# Side-chain swaps in a minibinder against a bacterial DUF2283 domain-containing protein

Target, the DUF2283 domain-containing protein: MKSTRLTYDPEGDILYITFGQSTPATGYQLSDQILLRVNPQTQQAAGLMLSNFSIHLQENYDLPLPGLNEEPETKAHLLHILQTAPVNHFLQLTEDQQDVSARLRHPTLQEALVG

Starting minibinder: MERRMVVRLKRTYDVRERDSEEVEEIEREETFYFDLDEDEDEDAFYAVVFVAAELFPEQVEEVGEELGGIVESAELEITVEIED

The predicted pose of the binder on its target:
């Protein structure tokens, strides 16, 4: 059995994504609008918090991730988490020289919801 | 070796009526069935999750309008089981 929980705060336009069972996690503020939660025991993604979510659905633009540079000793690890499942189903990374940005990624639907 | 993905969507809304301090919890539940090829489970699951997330702000607004209240928070739990 696999589960994902979504919580939406309509006043703040914030989407919270929890992957699997709720677990204690370390929060990494990648930008003002993206927080990545990581399980400190497994070092796997535990969740995402996405601010201005409905705006990104409409305009979908790259957000710089300056938080990756504030903890240089963990940067490579955080990039790995962002580039692998489950996070890579939701965010697409783009490099511009030395800067990393993210945007919402459109999933591929084969016959799941359309039928 | 036919496999079926059973997707359960449980939506919970905390709704407060105008001029009230009382918050009501509203639950709505749906079940979907999809036939799977053996190697598509994860991609299909996360496609469902993303589409659900994409629709969620609009669905929250619609519930608020339908009930004439303010949705203070909403939760969607998506669970998937594979059946033989």

All structures and binding effects described here were predicted by computation, and none was measured in a laboratory.

1. The first mutant made two swaps in helix 1 of the starting binder, which served as the reference: Glu40Ser and Val51Thr. Glu40 had no lasting contact with the target, while Val51 rested against target Leu109. The predicted effect was strongly negative. The binder adopted a different pose, with Ser40 grazing target Gln110 and Thr51 holding no stable contact. A hydroxyl may have suited the leucine contact poorly, but neither swap was tested alone.

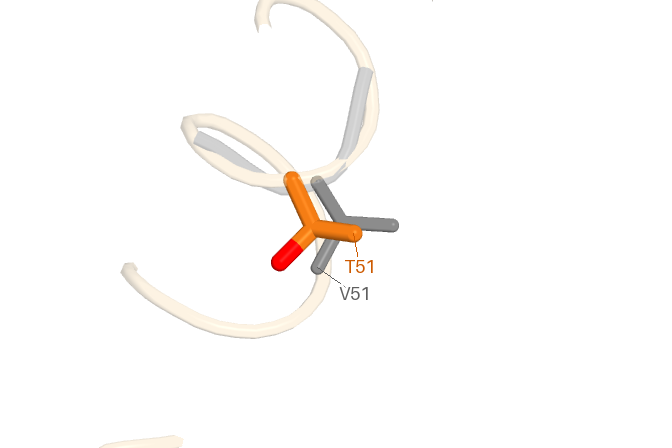
Val51Thr, with the reference overlaid on the mutant's pose and no target residue near enough to draw; close-ups show the old side chain in gray, the new in orange and target residues in blue. These views use one predicted model apiece and draw its polar contacts as dashes; a bond that most other predictions lack is treated as absent in the text.

2. Phe34Leu in strand 2 was paired with Val60Tyr in helix 1. Phe34 had touched target Leu113, and Val60 had sat against target Tyr8 and Pro10. Predicted affinity decreased sharply, and the mutant could not be placed reliably on the target. Tyrosine may have been too large for the valine's site, or leucine too small to replace the ring.

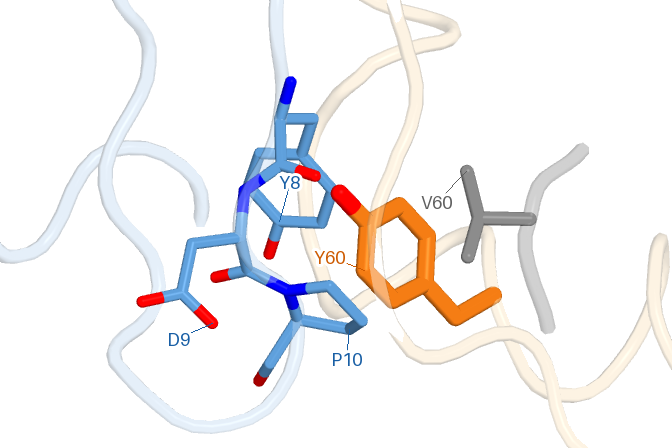
Val60Tyr overlaid on the reference pose, with target Tyr8, Asp9 and Pro10.

3. Val71Leu lengthened a strand 3 side chain that only brushed target Pro10. This mutant was expected to be a weaker binder. Leu71 kept no regular contact, and binder Pro57 lost touch with target Ser54. Valine branches at its beta carbon and favors strands more than leucine does, so the swap may have loosened the local structure.

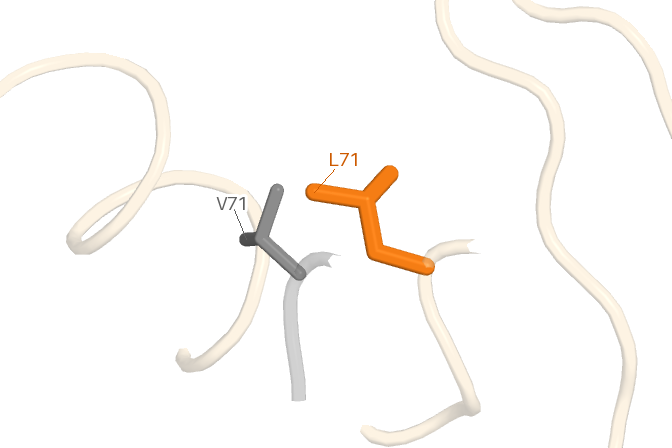
Val71Leu, with no target residue near enough to draw.

4. Ala53Thr enlarged a helix 1 residue that lay in faint contact with target Leu6, Leu15 and Phe53. The predicted effect was negative and large. Thr53 pressed against target Leu6 and Phe53, binder Pro57 exchanged target Ser54 for Leu57, and binder Phe45 lost target Thr4. A branched, polar side chain in this snug hydrophobic spot probably displaced the helix, so closer contact did not mean a better fit.

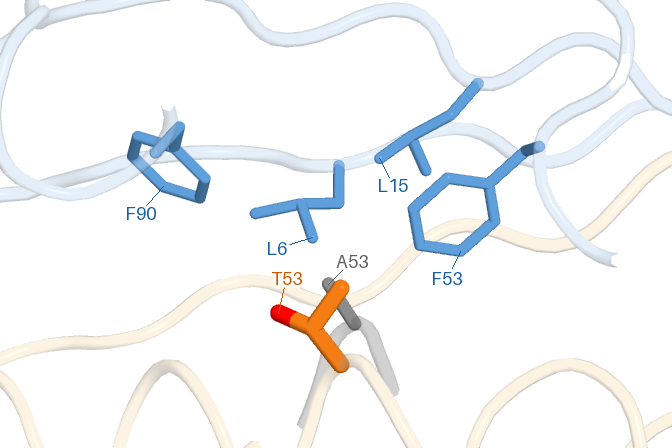
Ala53Thr with target Leu6, Leu15, Phe53 and Phe90.

5. Phe50Leu replaced a helix 1 ring that lay against target Phe90, Arg105 and Pro107. Predicted affinity was essentially unchanged, and the reference was kept. Leu50 retained target Phe90 and Pro107 but no longer reached Arg105. A sizeable hydrophobic group seemed sufficient here, aromatic or not.

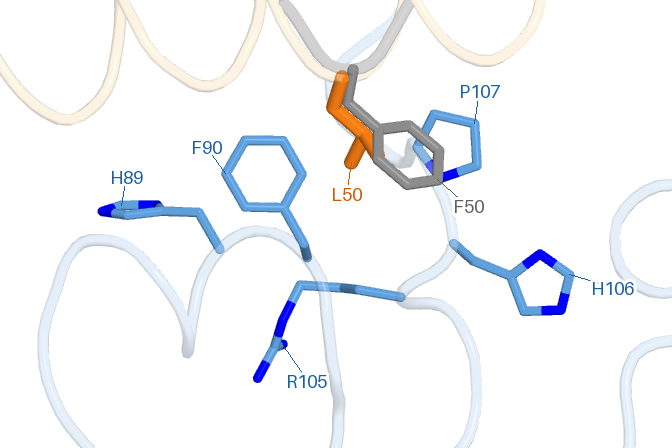
Phe50Leu with target His89, Phe90, Arg105, His106 and Pro107.

6. Two swaps were made in strand 3, Ala74Asp and Glu81Phe. Ala74 had formed a backbone hydrogen bond with target Tyr8, and Glu81 had leaned on target Met1. The result was expected to be a much weaker binder. In its altered pose, Asp74 merely skimmed target Glu11, and Phe81 target Ser3 and Thr4. The pairing between the binder and target strands appeared to have been disturbed, although either swap could have been responsible.

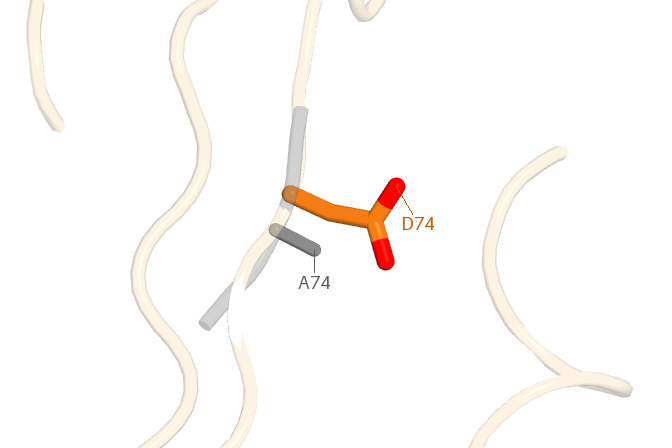
Ala74Asp, with the reference overlaid on the mutant's pose and no target residue near enough to draw.

7. Ala74Asp was then made alone, at the residue whose backbone bonded to target Tyr8. Predicted affinity decreased steeply, and no dependable pose emerged. This swap was therefore enough to cause a large loss without Glu81Phe. Aspartate is a poor strand former, and its charge may also have been repelled by nearby target Asp9.

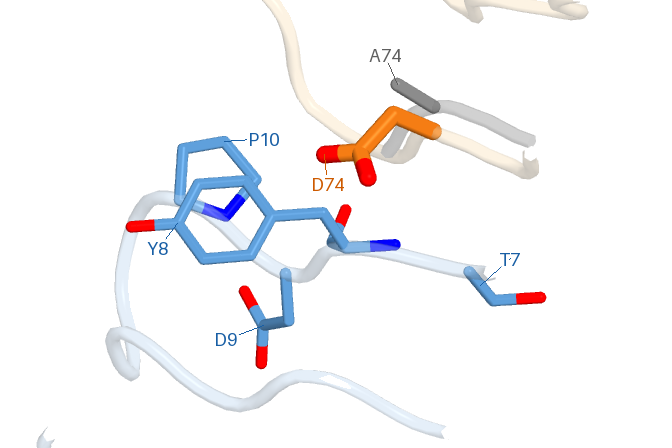
Ala74Asp overlaid on the reference pose, with target Thr7, Tyr8, Asp9 and Pro10.

8. This mutant combined Val51Ala in helix 1 with Leu76Phe in strand 3. Val51 had contacted target Leu109, while Leu76 had engaged target Leu6 through both its side chain and a backbone hydrogen bond. The predicted effect was heavily negative, and the binding mode was left uncertain. Alanine may have been too short to reach the target, and phenylalanine may have crowded the paired strands.

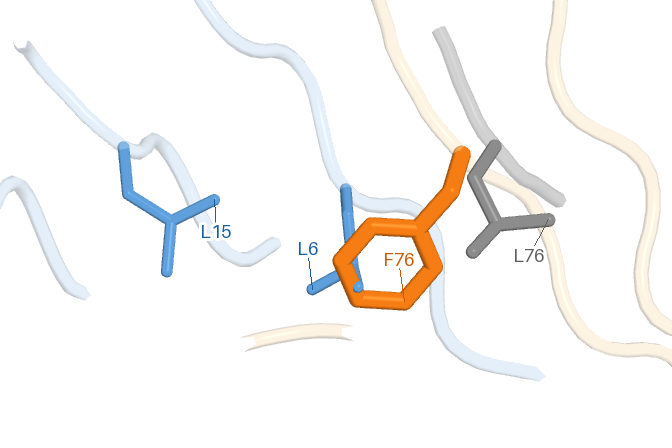
Leu76Phe overlaid on the reference pose, with target Leu6 and Leu15.

9. Glu42Arg and Glu54Lys reversed two charges on helix 1. Glu42 had lightly touched target Lys2, Ala85 and His89, and Glu54 had rested on target Leu57. A far weaker binder was expected, and the model offered no trustworthy placement. Arg42 may have been repelled by target Lys2, but the share of each swap remained unknown.

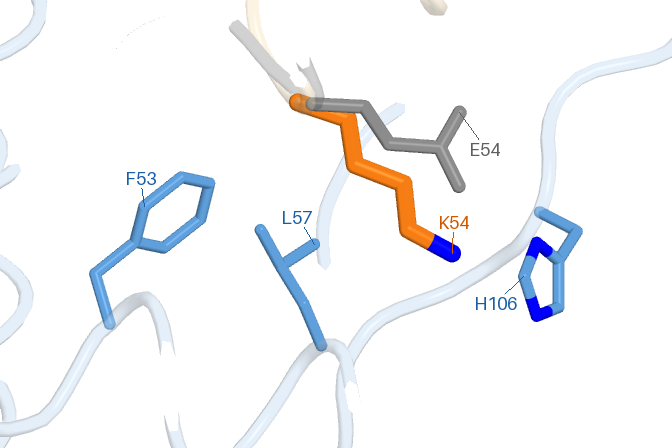
Glu54Lys overlaid on the reference pose, with target Phe53, Leu57 and His106.

10. Ile78Tyr changed a strand 3 residue whose backbone was hydrogen bonded to target Thr4. Predicted affinity decreased. Tyr78 kept that bond, added another to Thr4, and lay against target Thr4 and Leu6. Binder Pro57 also gained target Leu57. However, binder Phe45 lost target Ser3 and Thr4, and binder Val49 lost Thr4. The ring probably made its own contacts at the expense of those from helix 1.

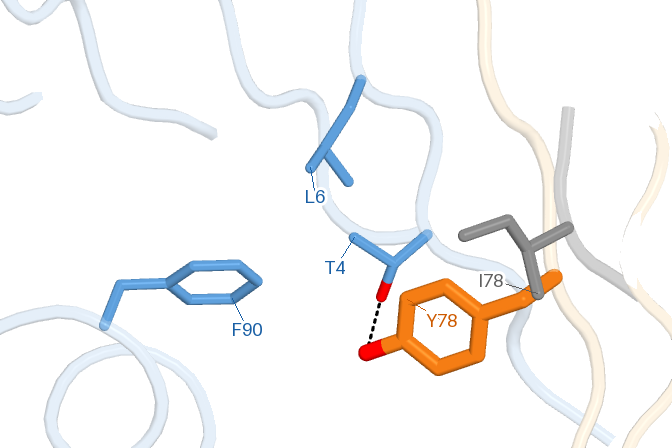
Ile78Tyr with target Thr4, Leu6 and Phe90.

11. Val80Ser put a small polar residue farther along strand 3, where the valine's backbone bonded to target Lys2. The predicted effect was positive, and this mutant became the reference. Ser80 preserved the backbone bond, while binder Glu42 now lay against target Lys2 and hydrogen bonded to target His89. Since the serine gained no contact itself, it may have helped by giving the start of helix 1 room to settle.

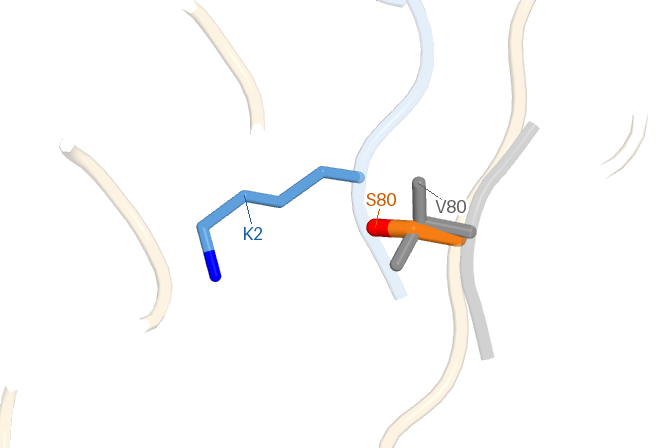
Val80Ser with target Lys2.

12. On the Ser80 background, Ala47Thr in helix 1 was combined with Leu76Phe. Ala47 had grazed target Pro107, and Leu76 had held target Leu6 by backbone and side chain. Predicted affinity decreased greatly. Thr47 met target Thr108, and Phe76 kept both links to Leu6. Binder Phe50 reached target Leu104, binder Phe56 reached target Leu15, and binder Glu77 formed a salt bridge with target Arg5. These gains did not explain the loss, though two bulkier side chains could have introduced strain.

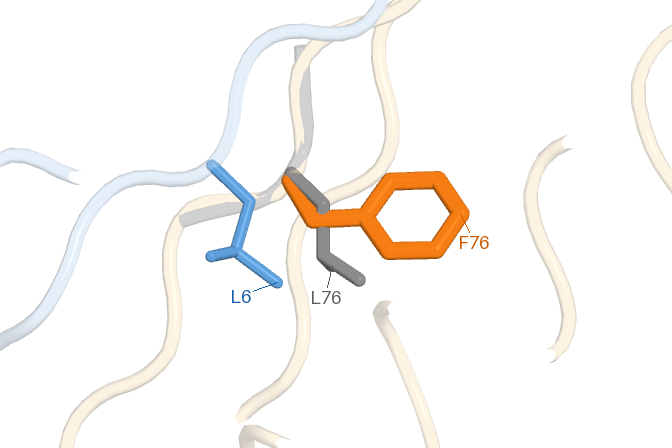
Leu76Phe with target Leu6.

13. Tyr46Val in helix 1 came together with Ile78Thr in strand 3. Tyr46 had spread across target Pro86, His89 and Phe90, and the Ile78 backbone had bonded to target Thr4. The mutant was expected to be a substantially weaker binder. Val46 reached only His89, while Thr78 kept its bond and added one to the Thr4 backbone. Binder Glu42 and Pro57 gained contact with target His89 and Leu57, respectively, but Glu42 lost target Lys2, and binder Phe45 and Val49 lost Thr4. Shrinking both residues probably left the interface underfilled.

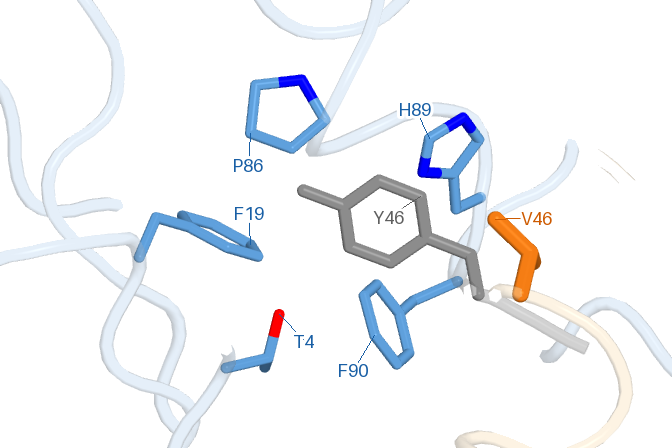
Tyr46Val with target Thr4, Phe19, Pro86, His89 and Phe90.

14. Val48Thr in helix 1 was tested with Glu75Pro in strand 3. Val48 had no persistent target contact, whereas Glu75 lay along target Arg5. The predicted effect was severely negative, with no convincing pose. Proline lacks an amide hydrogen and restricts the backbone, so it plausibly distorted the pairing strand, although Val48Thr could also have contributed.

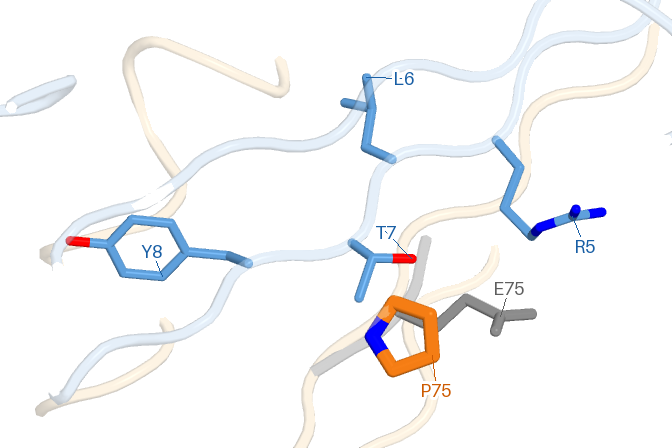
Glu75Pro overlaid on the reference pose, with target Arg5, Leu6, Thr7 and Tyr8.

15. Leu36Tyr altered a strand 2 residue with no regular target contact. The predicted effect was about neutral, and the swap was not retained. Tyr36 likewise found no partner, which probably explained the tolerance. Binder Glu42 lost its hydrogen bond to target His89, and binder Phe50 lost a contact with target His106, suggesting that neither was essential.

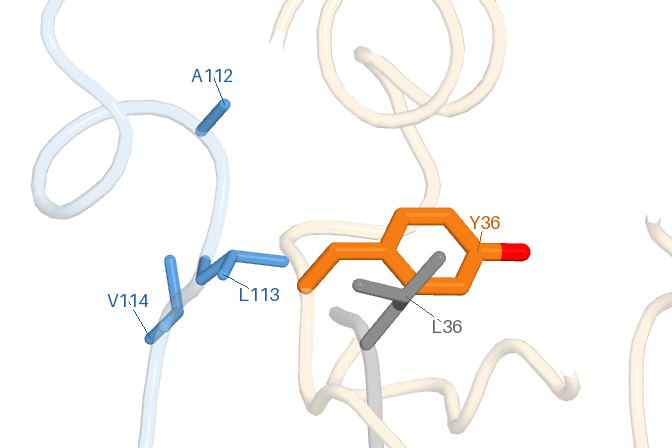
Leu36Tyr with target Ala112, Leu113 and Val114.

16. Ala44Glu added a charge to helix 1 where the alanine just reached target Ala112. Predicted affinity stayed roughly level, so the reference stood. Glu44 made no lasting contact, and the same links to target His89 and His106 disappeared as in the previous mutant. The glutamate could presumably remain in solvent at little cost.

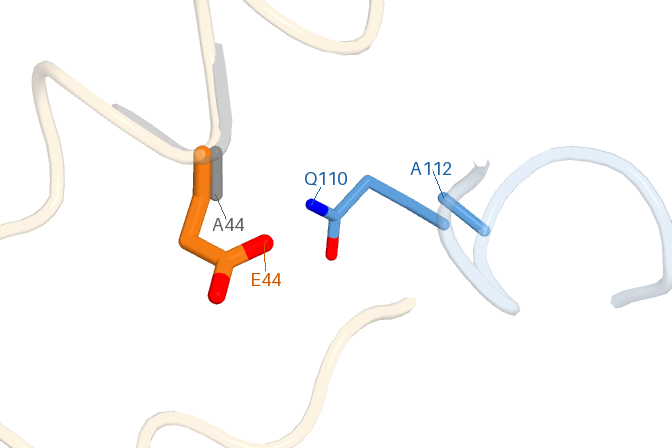
Ala44Glu with target Gln110 and Ala112.

17. Phe45His in helix 1 was joined by Glu75Val in strand 3. Phe45 had covered target Lys2, Ser3 and Thr4, and Glu75 had run beside target Arg5. Predicted affinity increased, and both swaps entered the reference. His45 stayed against Lys2 and Ser3 and hydrogen bonded to Thr4, while Val75 touched both Arg5 and target Thr7. Binder Asp43 gained target His89 as Glu42 lost its bond there, and binder Tyr46 reached target Phe19. A polar ring may have matched this polar stretch better, and valine may have steadied the strand, but their contributions were not separated.

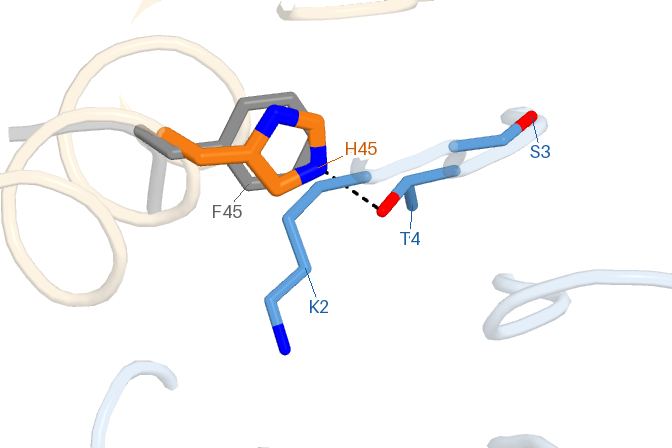
Phe45His with target Lys2, Ser3 and Thr4.

18. Leu76Phe was made alone on the updated reference, where the leucine still met target Leu6 by backbone and side chain. This mutant was expected to be a weaker binder. Phe76 kept both interactions, binder Phe34 and Val48 gained target Leu113, and binder Phe50 gained target Leu104. The contacts alone did not account for the decrease. All three mutants carrying Phe76 had lower predicted affinity, which suggested that the ring fitted this site less comfortably than leucine.

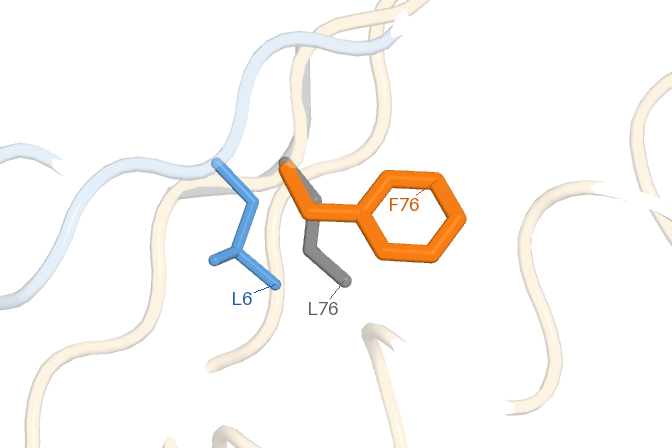
Leu76Phe as a single swap, with target Leu6.

The best design overall was mutant 17, carrying Phe45His, Glu75Val and Val80Ser. It was expected to be a much stronger binder than the starting design, and its interface was modelled with confidence.

Final sequence: MERRMVVRLKRTYDVRERDSEEVEEIEREETFYFDLDEDEDEDAHYAVVFVAAELFPEQVEEVGEELGGIVESAVLEITSEIED

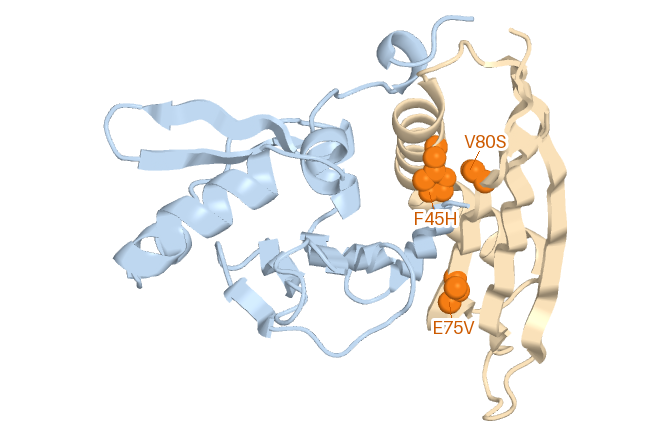
The whole final complex, with the target in pale blue, the binder in pale orange and the side chains that differ from the start as orange spheres.

Against this target, the predictions favored a binder strand paired along the target's N-terminal strand, with backbone hydrogen bonds from binder Ala74, Leu76, Ile78 and Ser80 to target Tyr8, Leu6, Thr4 and Lys2, respectively. Among the residues tried, they preferred alanine at 74, leucine at 76, isoleucine at 78 and the small, polar serine at 80. Valine at 75 and hydrogen-bonding histidine at 45 were favored as a pair.

Beside that strand, they favored a helix with a closely fitted, mostly hydrophobic face. Binder Tyr46 spanned target Phe19, Pro86, His89 and Phe90, and binder Val49 and Phe50 also met Phe90, with leucine an acceptable substitute at 50. Binder position 53 needed to stay small, while binder Phe56, Pro57 and Val60 gathered around target Tyr8, and binder Val51 met target Leu109. Peripheral binder positions 36 and 44 tolerated the swaps tried.

The predictions argued most directly against Ala53Thr, Ala74Asp, Val71Leu and aromatic rings at binder positions 76 and 78. Proline at 75, positive charges at 42 and 54, a smaller residue at 46, and alanine or threonine at 51 were also disfavored, though only in double mutants. Overall, they favored preserving the joint fit of strand and helix over adding contacts with larger side chains.